# Fitting a minibinder to TubR

The starting design was a 66-residue minibinder that laid its third helix against a largely helical face of the DNA-binding protein TubR.

Target sequence: MAVNKNEYKILIMLKENQCTTELKSFTYTKLCNISKLSMSTVRRSIKKFLELQYVKEGCKQGISKTFYITPNGIEKLKSIM

Starting binder: NKKKKKRKYTEEEAAYAVDELDVEDDDEVEEALERAEGAAARIYMRAILIKMFKNEGMPEPVAALQ

Along that helix, binder residues M45, I48, L49, M52 and F53 covered a strip formed by TubR's K5, Y8, K9, I12 and M13. The binder's D26 and E56 made salt bridges with the two lysines, its R42 reached target S79 and I80, and its fourth helix rested around target I12 and E16.

All structures and outcomes here were computed, and none was confirmed by experiment. Each design added swaps to the best binder so far, the incumbent.

## Helix 3 and its neighbors

Following E56D and A64E, the complex showed essentially unchanged predicted binding, so the starting design stayed. The shorter D56 on helix 3 kept the salt bridge to target K9 and the backbone hydrogen bond to target K36. On helix 4, E64 gave up alanine's contacts with TubR's I12, K15 and E16 and put a like charge beside E16, with surprisingly little net effect.

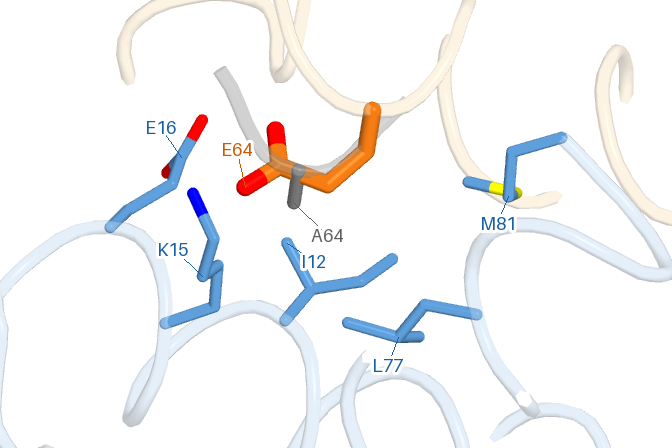
A64E near target I12, K15 and E16, with the old side chain gray, the new one orange and target residues blue. In every panel, a dashed line is a polar contact in that particular model; some don't hold up in repeat predictions, and the text doesn't count them.

R42M with M45Y yielded a binder expected to grip far less firmly than the incumbent. On helix 3, R42 had hydrogen-bonded to the backbone of target S79, while M45 had nestled against target K5, Y8 and I80. The variant could not be placed reliably, perhaps because methionine cannot donate that bond or because tyrosine fitted poorly.

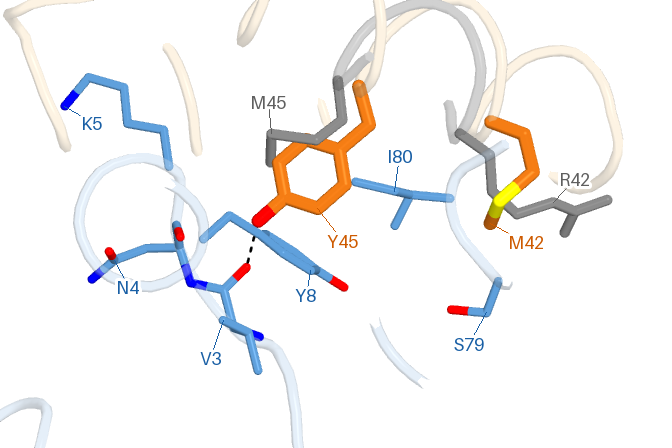
M45Y and R42M beside target K5, Y8, S79 and I80.

In predicted binding, the design with loop swaps K6G, E24D and M58K was greatly improved, and it became the incumbent. K58 preserved methionine's contact with target M13 and added a hydrogen bond to the backbone of target I34. That bond may have helped, though the other swaps could have mattered without steadily touching TubR.

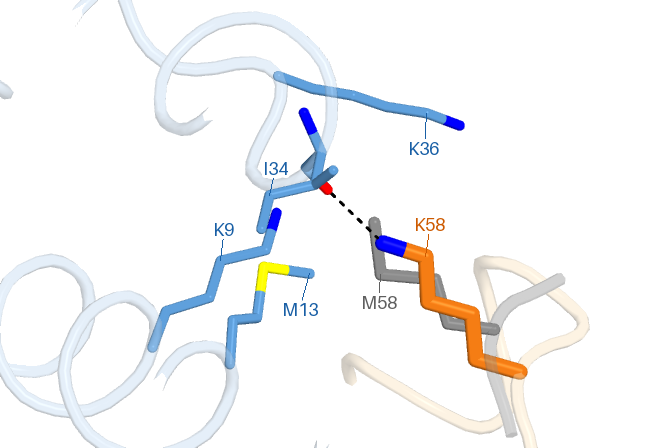
M58K near target M13 and I34.

Under R42L and L65M, modelled affinity moved downward. L42 lost the hydrogen bond to target S79, and M65 on helix 4 only grazed target M81, where leucine had rested on target I12 and I80. Binder M45 also lost touch with I80, and contacts with target E16 thinned, suggesting a wider loosening.

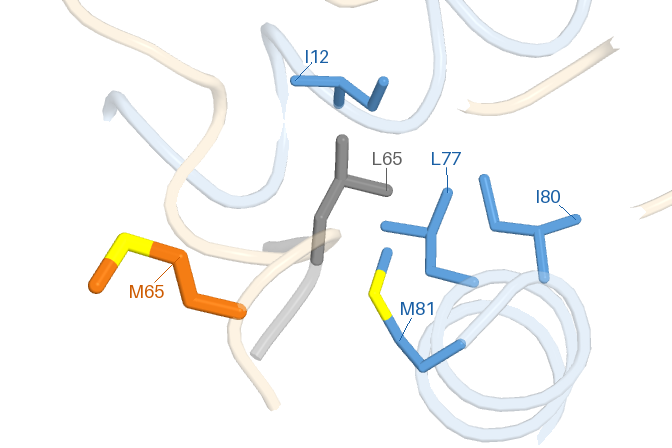
L65M among target I12, I80 and M81.

V29E, E30A and M45F sharply weakened predicted binding, leaving no dependable arrangement. On helix 2, V29 had leaned on target K5 and E30 had brushed target N4 and K5. M45 had fitted against both, plus target Y8 and I80, a space that may suit a flexible chain better than a rigid ring.

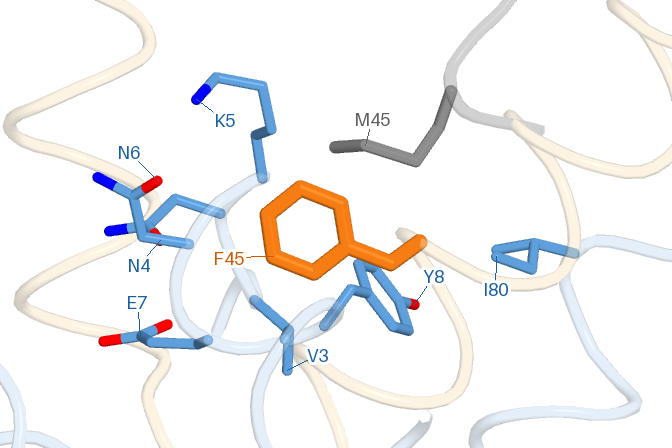
M45F, overlaid on the earlier pose, with target N4, K5, Y8 and I80.

## Helix 4 and the adjoining surface

Following K58S and P61E, the complex showed improved computed binding, and both swaps were carried forward. S58 gave up the contacts with target M13 and I34, while E61 on helix 4 lay against target I12 and E16 as proline had. Binder A63 and A64 lost contacts too, so the interface offered no clear explanation for the gain.

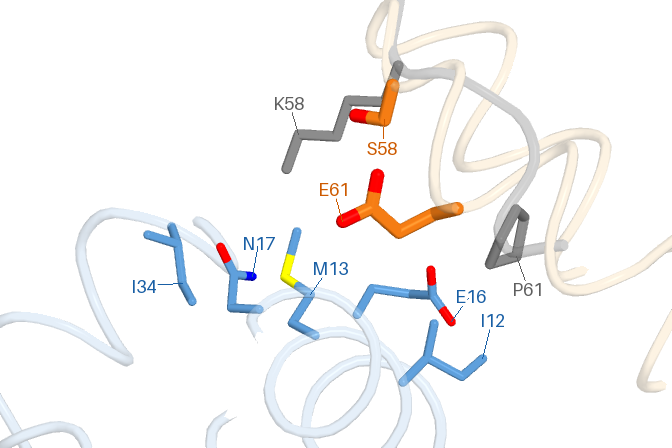
P61E and K58S near target I12, M13, E16 and I34.

V29W, M45I and E61W produced a binder predicted to hold TubR much less firmly, in no well-defined position. Bulky tryptophans replaced the valine on target K5 and the glutamate on target I12 and E16, while branched isoleucine shortened the reach toward target Y8 and I80. Any of these could have spoiled the fit.

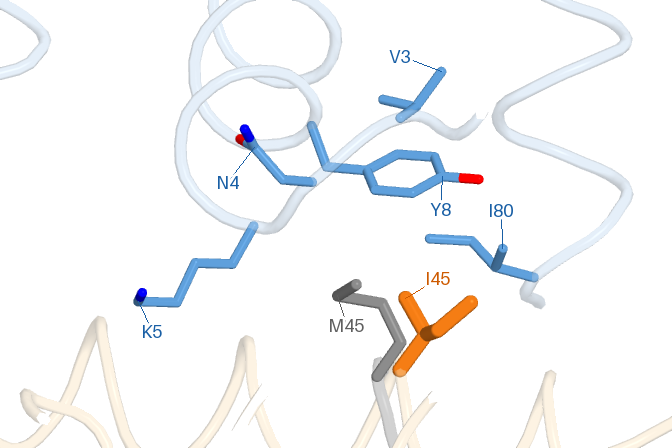
M45I beside target N4, K5, Y8 and I80.

As for modelled binding, the L49P and E61T design was severely impaired, and its placement was uncertain. L49 had sat against target K5, Y8 and I12, and E61 against target I12 and E16. Proline lacks the backbone hydrogen that a mid-helix residue needs, so it plausibly distorted helix 3.

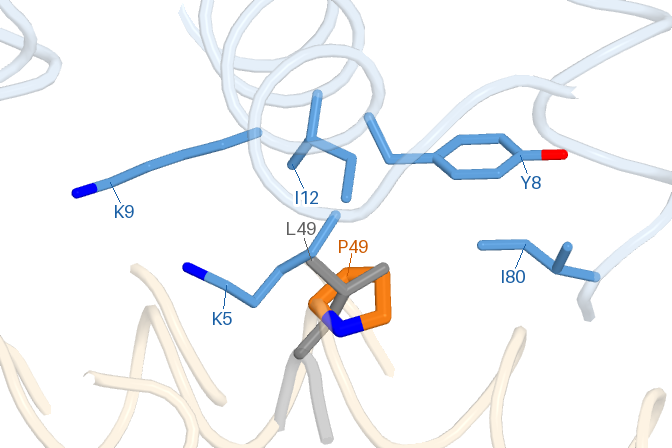
L49P, overlaid on the earlier pose, with target K5, Y8 and I12.

With D26T and E61D, predicted affinity fell steeply and no convincing complex emerged. D26 on helix 2 had paired with target K5 and hydrogen-bonded to target N6. Threonine removed its charge, while aspartate shortened the side chain lying on target I12 and E16. The two effects could not be separated.

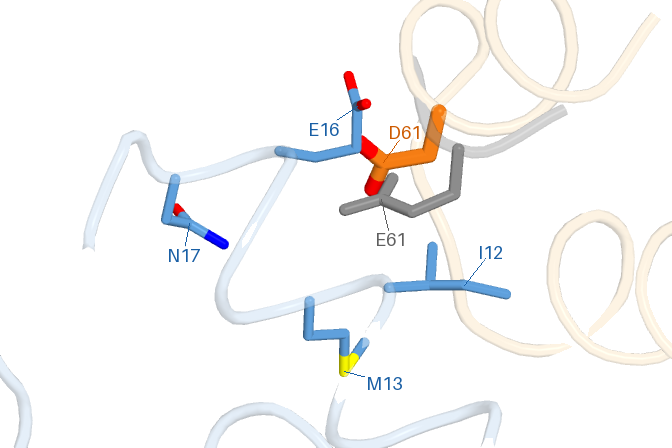
E61D, overlaid on the earlier pose, with target I12 and E16.

R46E and F53L, both on helix 3, greatly weakened computed binding and left the docking unresolved. R46 had touched target M81, and F53 had spanned target K9, I12 and M13. Leucine may have been too small for that patch, although the charge reversal could also have hurt.

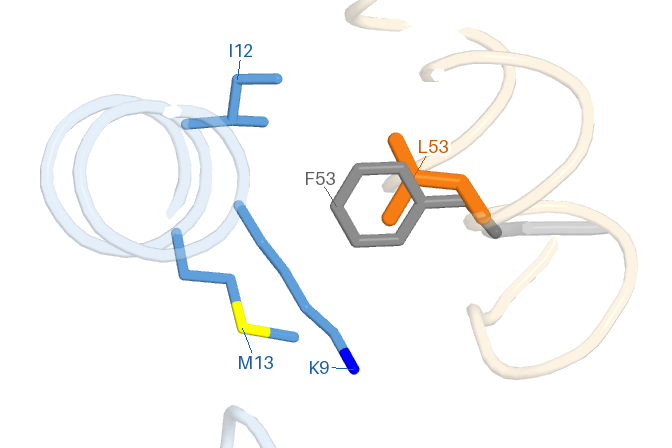
F53L, overlaid on the earlier pose, with target K9, I12 and M13.

After Y44L, E61F and A64W, the complex showed poorer predicted binding. Position 44 made no lasting contact either way. W64 added target I12 and M81 to alanine's contact with target E16, but F61 came away from TubR, binder M45 lost target I80 and binder L65 lost target I12. The tryptophan may have gained ground at its neighbors' expense.

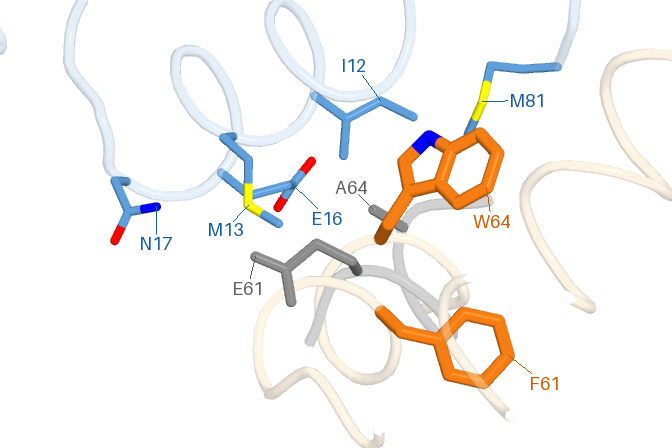
E61F and A64W near target I12, E16 and M81.

## Around TubR's lysines and along helix 3

D26N and S58K gave a binder expected to grip more firmly, and it became the incumbent. N26 replaced the salt bridge to target K5 with a hydrogen bond and let go of target N6. The restored K58 only skimmed target M13 and I34. These contacts did not explain the gain, but a charge at position 26 was apparently dispensable.

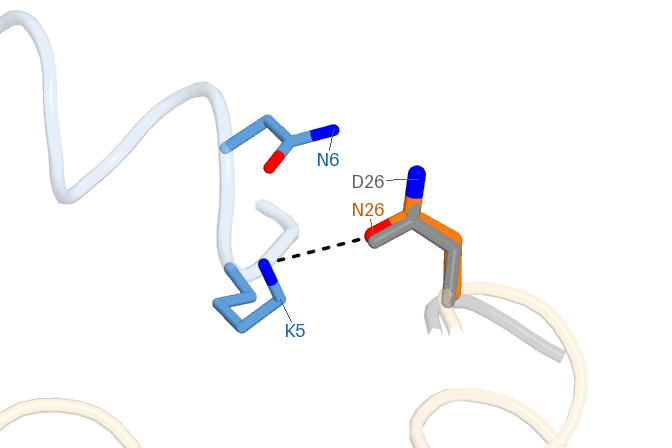
D26N beside target K5 and N6.

In computed binding, the R42M and M52Q design was heavily impaired, with no trustworthy placement. R42 had lain against target S79 and I80, and M52 against target K5 and K9. Lysines have long hydrocarbon stems, which probably suit methionine better than polar glutamine, though R42M had also featured in an earlier large loss.

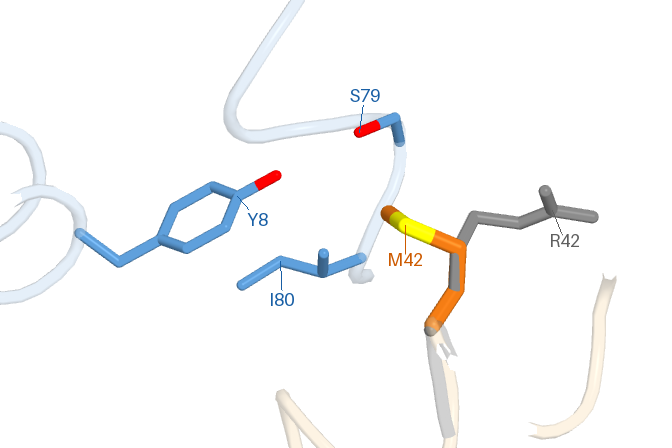
R42M, overlaid on the earlier pose, with target Y8, S79 and I80.

Under V23Y, M45I and L49I, expected affinity dropped a long way and the binder found no clear seat. Loop residue V23 had bonded to target K5 through the backbone, while M45 and L49 had shared target K5 and Y8. Isoleucine is hydrophobic too, but it branches beside the backbone, so shape may have mattered as much as oiliness.

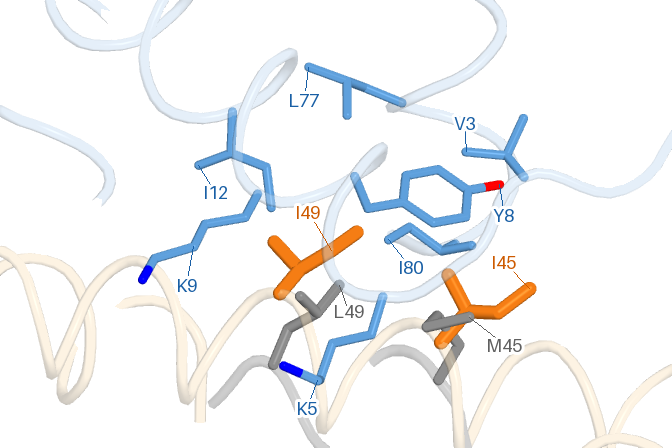
M45I and L49I, overlaid on the earlier pose, with target K5, Y8, I12 and I80.

M45K and F53E drastically weakened modelled binding, and the new contacts could not be established. Both put charges where nonpolar side chains had covered TubR, around its Y8 and I80 and its I12 and M13 respectively. Burying those charges would probably be costly.

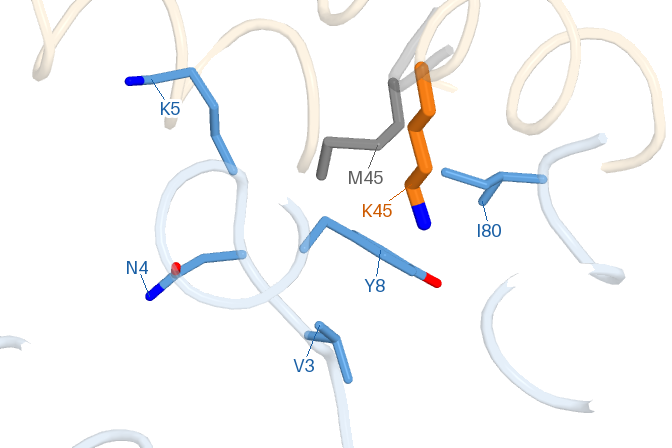
M45K, overlaid on the earlier pose, with target K5, Y8 and I80.

Following L49M, F53N and E56M, the complex showed far poorer predicted binding and no settled geometry. M49 kept a nonpolar chain where leucine had met target Y8 and I12. The other swaps seem likelier causes, since they removed the ring over target M13 and the acid paired with target K9.

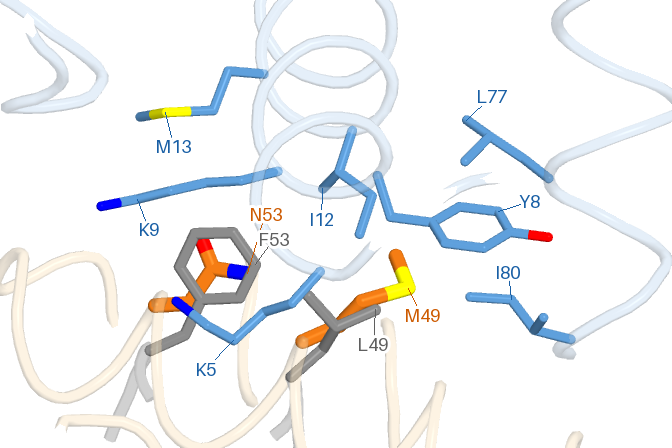
L49M and F53N, overlaid on the earlier pose, with target Y8, K9, I12 and M13.

V23Q, M45W and E56D yielded a binder computed to hold far less firmly, without a reliable orientation. Aspartate at 56 had preserved the bridge to target K9 in the first design, and V23's bond to target K5 involved the backbone. That points tentatively to tryptophan crowding methionine's niche.

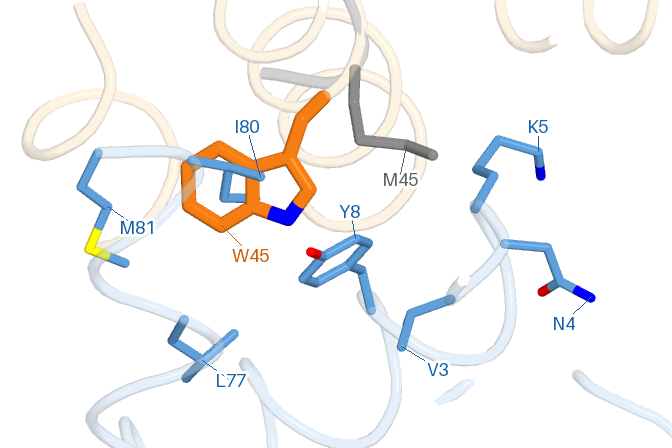
M45W, overlaid on the earlier pose, with target N4, K5, Y8 and I80.

In predicted binding, the R42Q, I43A and A64W design was greatly impaired. Yet Q42 still lay on target S79 and I80 and added a hydrogen bond to S79's backbone, while W64 spread from target E16 onto I12, K15, L77 and M81. Position 43 had no consistent contact before or after. The contacts did not account for the loss.

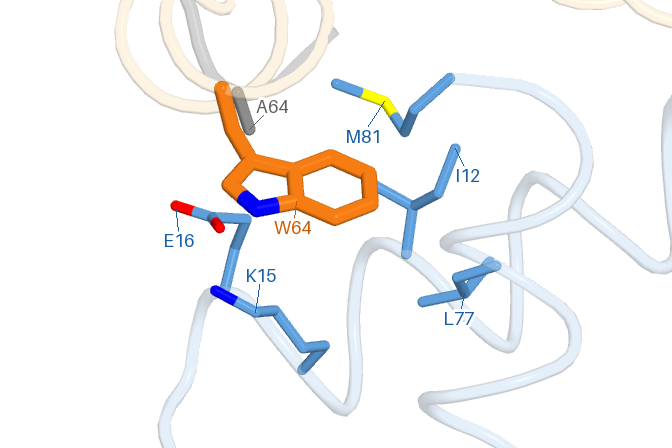
A64W among target I12, K15, E16, L77 and M81.

## What TubR wants from a binder

The best design was the one produced by D26N and S58K. It differed from the start by K6G, E24D, D26N, M58K and P61E, with far better predicted binding and a confidently modelled interface.

Final binder: NKKKKGRKYTEEEAAYAVDELDVDDNDEVEEALERAEGAAARIYMRAILIKMFKNEGKPEEVAALQ

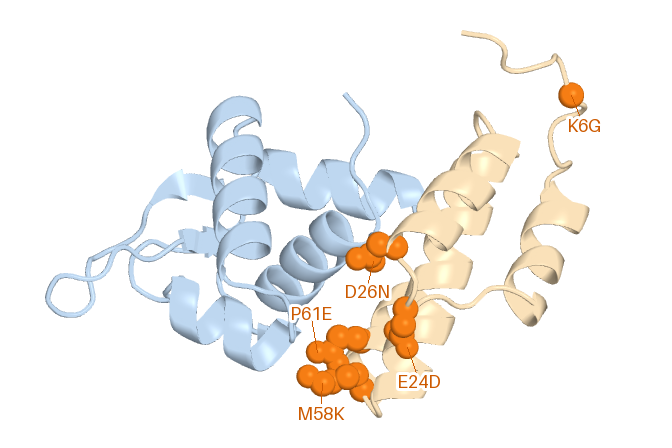
The whole final complex, with TubR pale blue, the binder pale orange and side chains changed from the start as orange spheres.

The predictions favor a nonpolar face on helix 3: flexible M45 against TubR's N4, K5, Y8 and I80, L49 against its Y8 and I12, I48 and M52 along its K5, and aromatic F53 over its K9, I12 and M13. Around that core, they favor an acid at 56 for target K9, a hydrogen-bond acceptor such as asparagine at 26 for target K5, and arginine at 42. On helix 4, they favor keeping E61, a small A64 and L65.

The gains came from designs that changed the loops and flanking helices and left helix 3 alone. Because swaps always came in groups, blame is inferred, but the predictions argue against rings, branching or charge at 45, proline at 49, smaller or polar residues at 53, and tryptophan at 64, even when it touches more of the target.